Mutations in a nanobody modelled against a GreA/GreB family elongation factor

The target is a GreA/GreB family elongation factor from a Peptococcaceae bacterium.

Target sequence: MKKLSISIHAFESILESLVKLEEERDLILEYYVDPNDRARISQLIEKYIETIDLFLGIVEREDTWDKKLPLVTLDCEVEVEDILTQVRQKLRLVNATDEIKHGDVSIFSAPGNALLLKKTGSIVELELPAGKKKYRITGINAII

Starting nanobody, numbered sequentially rather than by an antibody scheme: EVQLVESGGGLVQAGGSLRLSCVASGISIRNSQMAWYRQPPGNERDWVATILLKSTDYADSVKGRFTVSRDNAKNTLYLQMNSLEPEDTATYYCWDNDYEIWGQGTLVTVSS

This is the structural model for those sequences.
């Protein structure tokens, strides 16, 4: 089995985002009044926490400046490529409570949910302001 | 039926103000990641402003002049436009990223 590794800085970034999400879980859920929405959001958060806890438990930490990640996490930058046009763009996955910037995608939105926890090379269908298209994930980087 | 409907556009002289509304029906926009775009005549649709909860971001060309806000009780997104310039002439659209829908647009014309 190959050893999984990420930089110490990427590990700390993922851990910080995970802890913040855990601390804010109840606050986030209070924003969703409809029980079906609340259940969906709760299940998304629970799945994310479980997956990232397992990942952080098996990954080795390296003393490097590499930002590369093996999967899409909260507070990461994802590069996607339109499979038809090969045009590339970068998206930052954010929590609903984060400071929003143009180009950011909330993990609770349809496109954010489609990207979250995916690996490099995955093909996903996203509907962005430019329209509904298929994209390949070509890069995943921690934001340090 | 799910839809976003913009209103409040019209003709205004340079230096004037307008407030656009985007009323949602069939969905709740409460906490949606939403944005305003505009399409000047004969040009492509340009990003204007984004809102998620209390956080906002603006295109450089409108910073300090435009303010995006949301009234959850009325299920309405607003764009307050001050110090309007002829270059702000465009059809303005609201976009809901969570539900992946556009409004129909409202025309703003700023005369010199």
């Amino acid at each position: 089995m190959k050893k999984l590794s990420i930089s110490i800085h990427a590990f700390e970034s993922i851990l910080e985002s995970l802890v913040k999400l855990e601390e804010e879980r109840d606050l986030i859920l209070e924003y969703y009044v409809d029980p079906n929405d609340r259940a969906r959001i709760s299940q998304l958060i629970e799945k994310y926490i479980e997956t990232i806890d397992l990942f952080l438990g098996i990954v080795e930490r390296e003393d490097t400046w590499d930002k590369k990640l093996p999967l899409v996490t909260l507070d990461c930058e994802v590069e996607v490529e339109d499979i038809l046009t090969q045009v590339r763009q970068k998206l930052r996955l954010v929590n609903a409570t984060d400071e929003i910037k143009h180009g950011d995608v909330s993990i609770f939105s349809a496109p954010g949910n489609a990207l979250l926890l995916k690996k490099t090379g995955s093909i996903v269908e996203l509907e962005l302001p430019a329209g509904k298209k298929k994209y390949r994930i070509t890069g995943i980087n921690a934001i340090i | 039926e799910v839809q976003l409907v913009e209103s409040g556009g019209g003709l205004v002289q340079a230096g004037g103000s307008l407030r656009l509304s985007c009323v949602a029906s069939g969905i709740s926009i409460r906490n949606s990641q939403m944005a305003w775009y505009r399409q000047p005549p004969g040009n492509e649709r340009d990003w204007v402003a984004t809102i998620l909860l209390k956080s906002t971001d603006y295109a450089d060309s409108v910073k300090g002049r435009f303010t995006v806000s949301r009234d959850n009780a009325k299920n309405t997104l607003y764009l307050q436009m001050n110090s309007l310039e002829p270059e702000d002439t465009a059809t303005y659209y609201c976009w809901d990223n969570d539900y992946e829908i556009w409004g129909q647009g409202t025309l703003v014309t700023v005369s010199s």

All structures and outcomes here are computed, so each verdict reflects a prediction and not a laboratory measurement.

The first candidate combines S28T in CDR1 with E100G in CDR3 and ranks better than the starting nanobody. Binder position 28 makes no stable contact as either serine or threonine. Binder Glu100 lies against target Ala110, Pro111 and Glu127, placing two negative charges close together, whereas glycine only grazes Glu127. Relief of that repulsion is a plausible explanation, although neither mutation is tested alone. Both enter the working design.

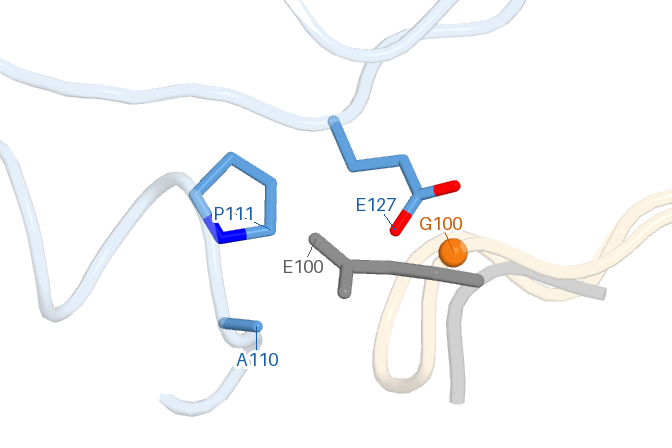
E100G beside target Ala110, Pro111 and Glu127, with the old side chain in gray, the new one in orange and target residues in blue. Throughout, dashed lines are the polar contacts of just the one model drawn; the description keeps to bonds found in a majority of the models.

With N97S in CDR3, predicted affinity rises. The asparagine only brushes target Val105, Ser109, Ala110 and Pro111, while the serine forms a backbone-to-backbone hydrogen bond with Ala110. Its shorter side chain may let the two main chains approach more closely. Ser97 is carried forward.

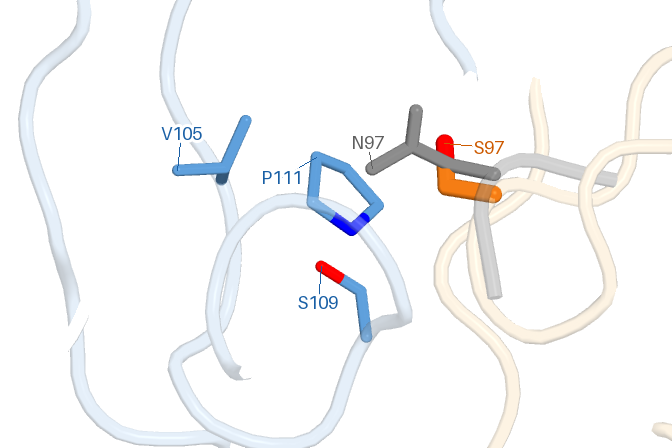
N97S with target Val105, Ser109 and Pro111.

Pairing L52V in CDR2 with G100S ranks far worse than the working design. Binder Leu52 rests on target Ala96, Ile100 and Ser106, and the shorter valine no longer reaches Ser106. Binder Ser100 gains packing and a hydrogen bond to the backbone of target Glu127, and binder Tyr99 gains a hydrogen bond to target Asp37. Poorer filling at 52 or lost glycine flexibility may outweigh these additions, but the contacts do not account for so large a drop.

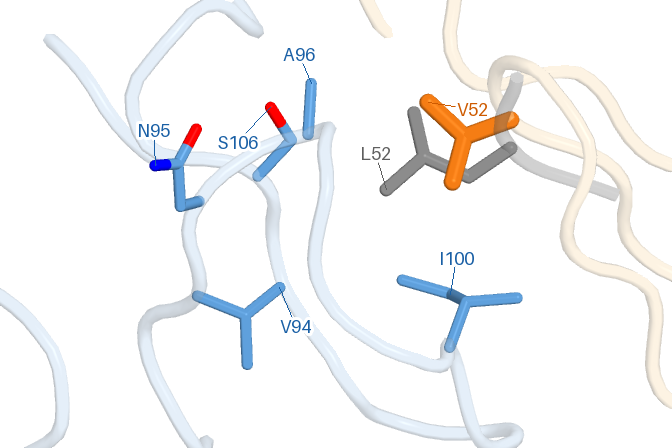
L52V among target Val94, Asn95, Ala96, Ile100 and Ser106.

N31Y in CDR1, together with the reversion G100E, is expected to reduce affinity sharply. Like the asparagine, the new tyrosine lies against target Tyr31 and Tyr32 and hydrogen-bonds to the backbone of the former. Binder Glu100 again sits near target Glu127, while binder Trp95 loses target Leu128 and binder Trp102 loses its hydrogen bond to the backbone of target Pro129. Renewed repulsion fits these losses, though the bulkier tyrosine may contribute.

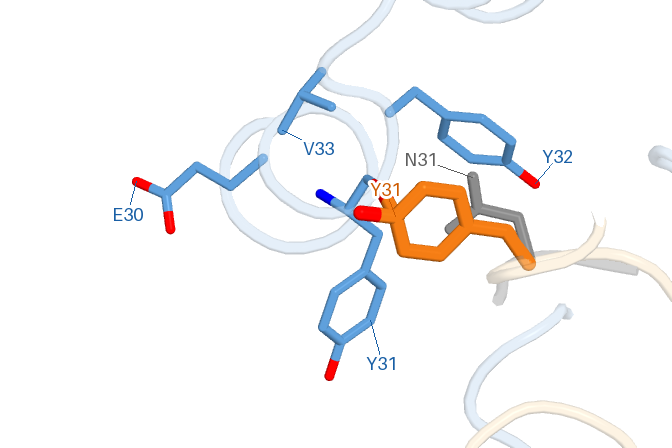
N31Y near target Glu30, Tyr31, Tyr32 and Val33.

The combination of Q33L in CDR1 and D98N in CDR3 is computed to be unfavorable. Binder Gln33 hydrogen-bonds to the backbone of target Asp104 and Ser106, which a nonpolar leucine side chain cannot do, and Leu33 scarcely reaches either. Binder position 98 contacts target Ser109 before and after, making the lost glutamine bonds the likelier cause.

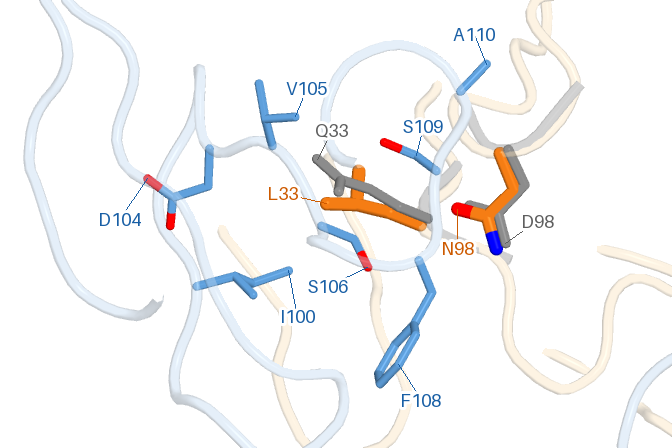
Q33L and D98N with target residues including Asp104, Ser106 and Ser109.

Predicted affinity falls when S55D in CDR2 accompanies S97A. Binder Asp55 keeps the serine's contacts with target Glu99 and Ile100, including the backbone hydrogen bond, but brings a negative charge to an acidic loop. Binder Ala97 loses the main-chain bond to target Ala110, and binder Thr50 loses contact with target Ile100. Either mutation could be responsible, although the lost bond suggests that small size alone is insufficient at 97.

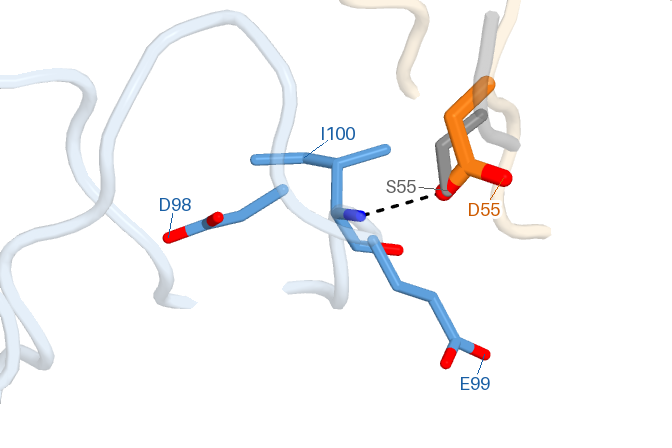
S55D beside target Asp98, Glu99 and Ile100.

N31S alone leaves the ranking essentially unchanged. The serine retains packing against target Tyr31 and Tyr32 but gives up the hydrogen bond to the Tyr31 backbone, while binder Arg30 settles against that tyrosine. The bond appears dispensable, or the new contact compensates for it. The working design keeps Asn31.

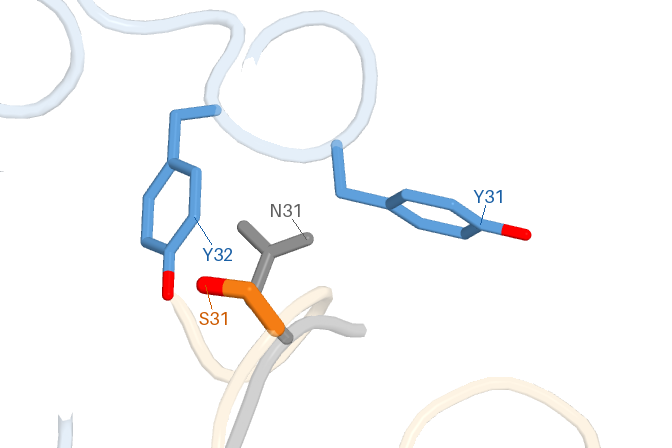
N31S next to target Tyr31 and Tyr32.

The candidate carrying L52K ranks far worse. It yields no reliable binding pose, so the lysine's contacts cannot be described. The leucine it replaces sits against target Ala96, Ile100 and Ser106, a largely nonpolar site where burying a charge would probably be costly.

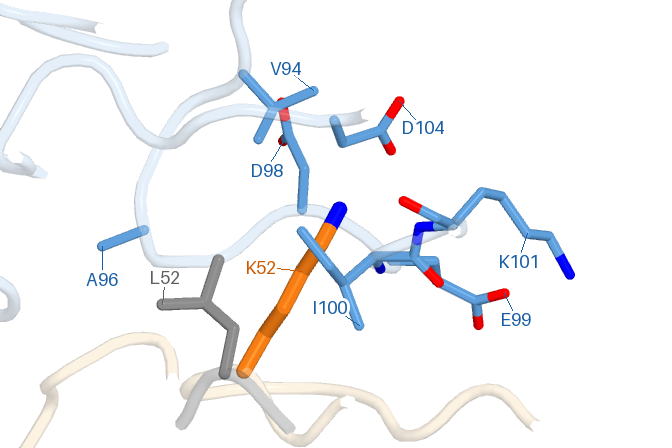
L52K, overlaid on the earlier design's pose, among target residues including Val94, Ala96, Ile100 and Asp104.

Two CDR2 mutations, L53W and S55T, together have little effect on predicted affinity. The tryptophan keeps the leucine's contacts with target Tyr31, Ala96 and Thr97 and extends to target Ile28 and Tyr32. Binder Thr55 preserves the hydrogen bond to the backbone of target Ile100, but both it and binder Thr50 stop packing against that residue. Gains and losses may cancel, and neither mutation is retained.

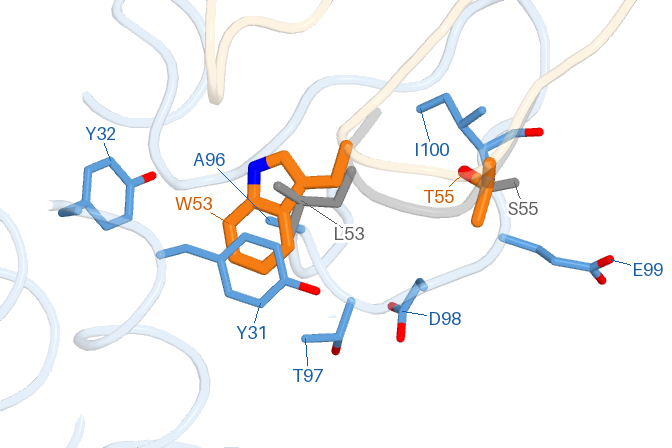
L53W and S55T with target residues including Tyr31, Tyr32, Ala96, Thr97 and Ile100.

W95V and Y99H, both in CDR3, produce a candidate that ranks worse. The broad ring of binder Trp95 spans target Glu127, Leu128 and Pro129, whereas valine reaches only Pro129. Elsewhere, binder Tyr37 loses target Pro129, binder Asn31 stops packing on target Tyr31, and binder Gln33 loses its bond to target Ser106. Binder position 99 is peripheral with either side chain, so removal of the tryptophan is the more likely cause.

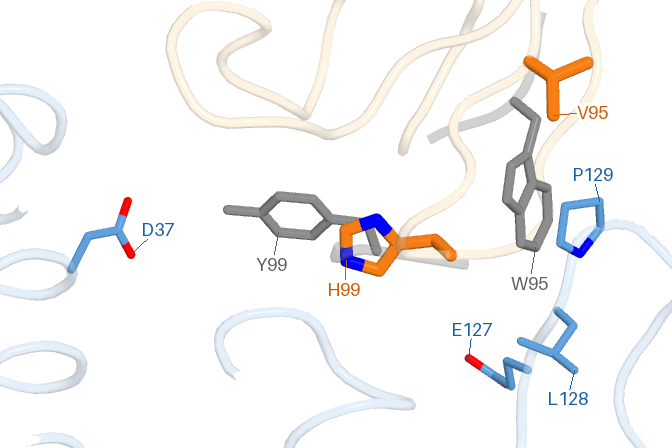
W95V and Y99H with target Asp37, Glu127, Leu128 and Pro129.

T56N in CDR2 is computed to be roughly neutral. Both side chains make only glancing contact with target Ile100. Binder Lys54 gains contact with target Thr97, and binder Ser55 gains a hydrogen bond to the backbone of target Asp98 while losing its packing on Ile100. The loop seems to trade contacts without net benefit, and Thr56 stays.

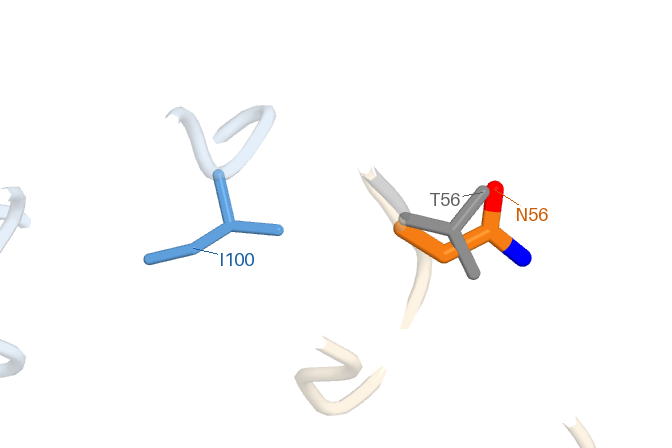
T56N near target Ile100.

Combining R30S in CDR1 with D98N is expected to enhance affinity. Binder Arg30 only skims target Tyr31 and Val33, whereas the compact serine hydrogen-bonds to the Tyr31 backbone. Binder Asn98 keeps the contact with target Ser109 and removes a negative charge facing a generally acidic surface. Either could help, and the result strengthens the suspicion that Q33L caused the earlier decline. Both mutations join the working design.

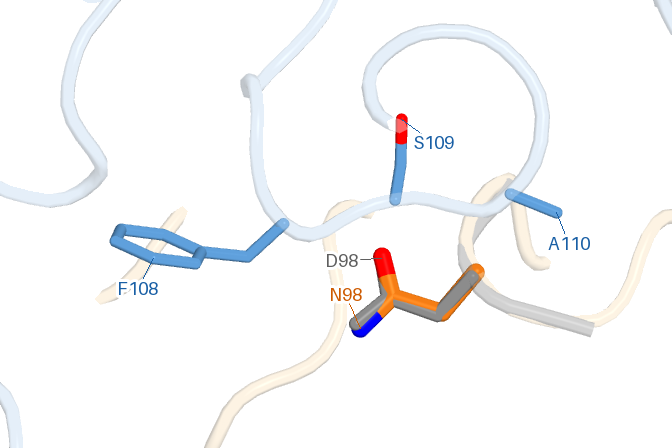
D98N beside target Phe108, Ser109 and Ala110.

With S55K and D57E in CDR2, predicted affinity falls steeply. Binder Lys55 forms a salt bridge with target Glu99 but gives up the serine's packing and its hydrogen bond to the backbone of target Ile100. Binder Glu57 contacts target Ile100 and Lys101 but lacks the aspartate's bond to the backbone of target His102. The longer side chains appear to fit this loop poorly, and the salt bridge does not compensate.

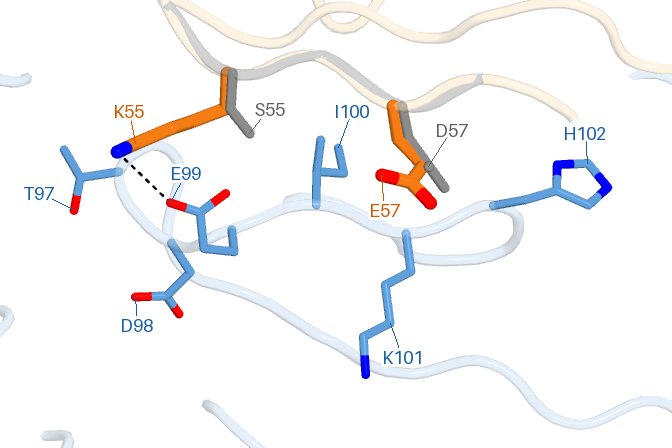
S55K and D57E along the target loop from Thr97 to His102.

On its own, Y99H ranks about level with the working design and is not adopted. Tyrosine and histidine both make only marginal contact with target Glu127. This tolerance supports W95V as the main liability in the earlier pairing.

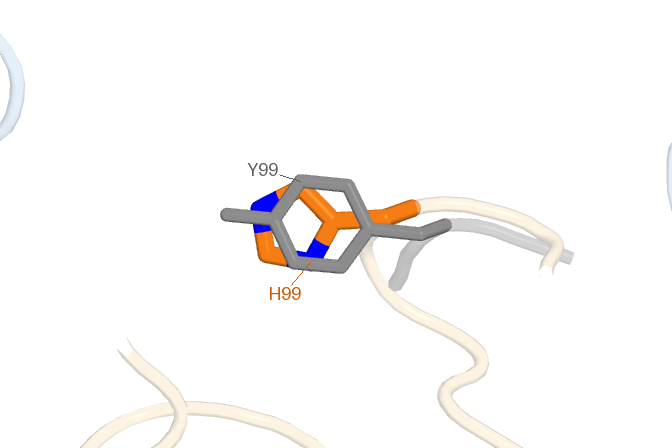
Y99H, with no target residue close enough to be drawn.

S32N in CDR1, combined with Y99H, is computed to be favorable. Binder Ser32 has no stable contact, while Asn32 lightly touches target Tyr32, and binder His99 grazes target Asp37 and Glu127. Binder Leu52 regains target Ser106, but Ser30 loses its hydrogen bond, and Asn31 and Leu53 lose packing on target Tyr32 and Ala96, respectively. Because Y99H alone is neutral, the gain points to S32N or the combination, though the contacts do not explain it. Both are kept.

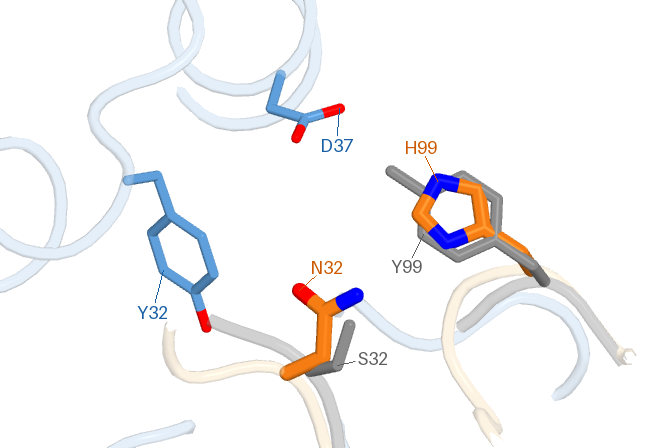
S32N and Y99H with target Tyr32 and Asp37.

This last candidate is the best overall. It carries S28T, R30S, S32N, N97S, D98N, Y99H and E100G, ranks far better than the start, and has a confidently predicted interface in which binder Thr28 now contacts target Asp34.

Final sequence: EVQLVESGGGLVQAGGSLRLSCVASGITISNNQMAWYRQPPGNERDWVATILLKSTDYADSVKGRFTVSRDNAKNTLYLQMNSLEPEDTATYYCWDSNHGIWGQGTLVTVSS

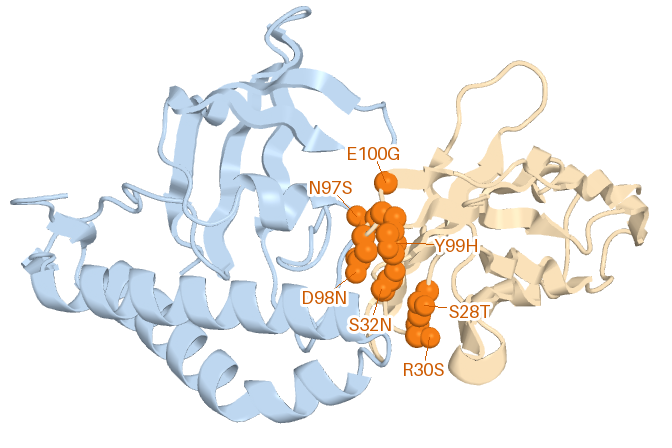
The final complex, with the target in pale blue, the binder in pale orange and side chains that differ from the start as orange spheres.

The predictions favor a binder that combines nonpolar packing with hydrogen bonds to the target's backbone. The packing comes from binder Leu52 and Thr50 against target Ile100, and from Trp95, supported by framework Tyr37 and Trp102, around target Pro129. The hydrogen bonds come from binder Gln33 to target Asp104 and Ser106, from the short polar Ser55 and Asp57 to target Ile100 and His102, and from the main chain of Ser97 to target Ala110. Glycine is preferred at binder position 100, while positions 31, 56 and 99 tolerate modest substitutions.

The clearest change to avoid is lysine at binder position 52. Evidence from paired mutations also argues against smaller side chains at 52 or 95, a nonpolar residue at 33, longer charged residues at 55 and 57, and an acidic residue facing target Glu127. Added contacts or a new salt bridge do not by themselves ensure higher predicted affinity.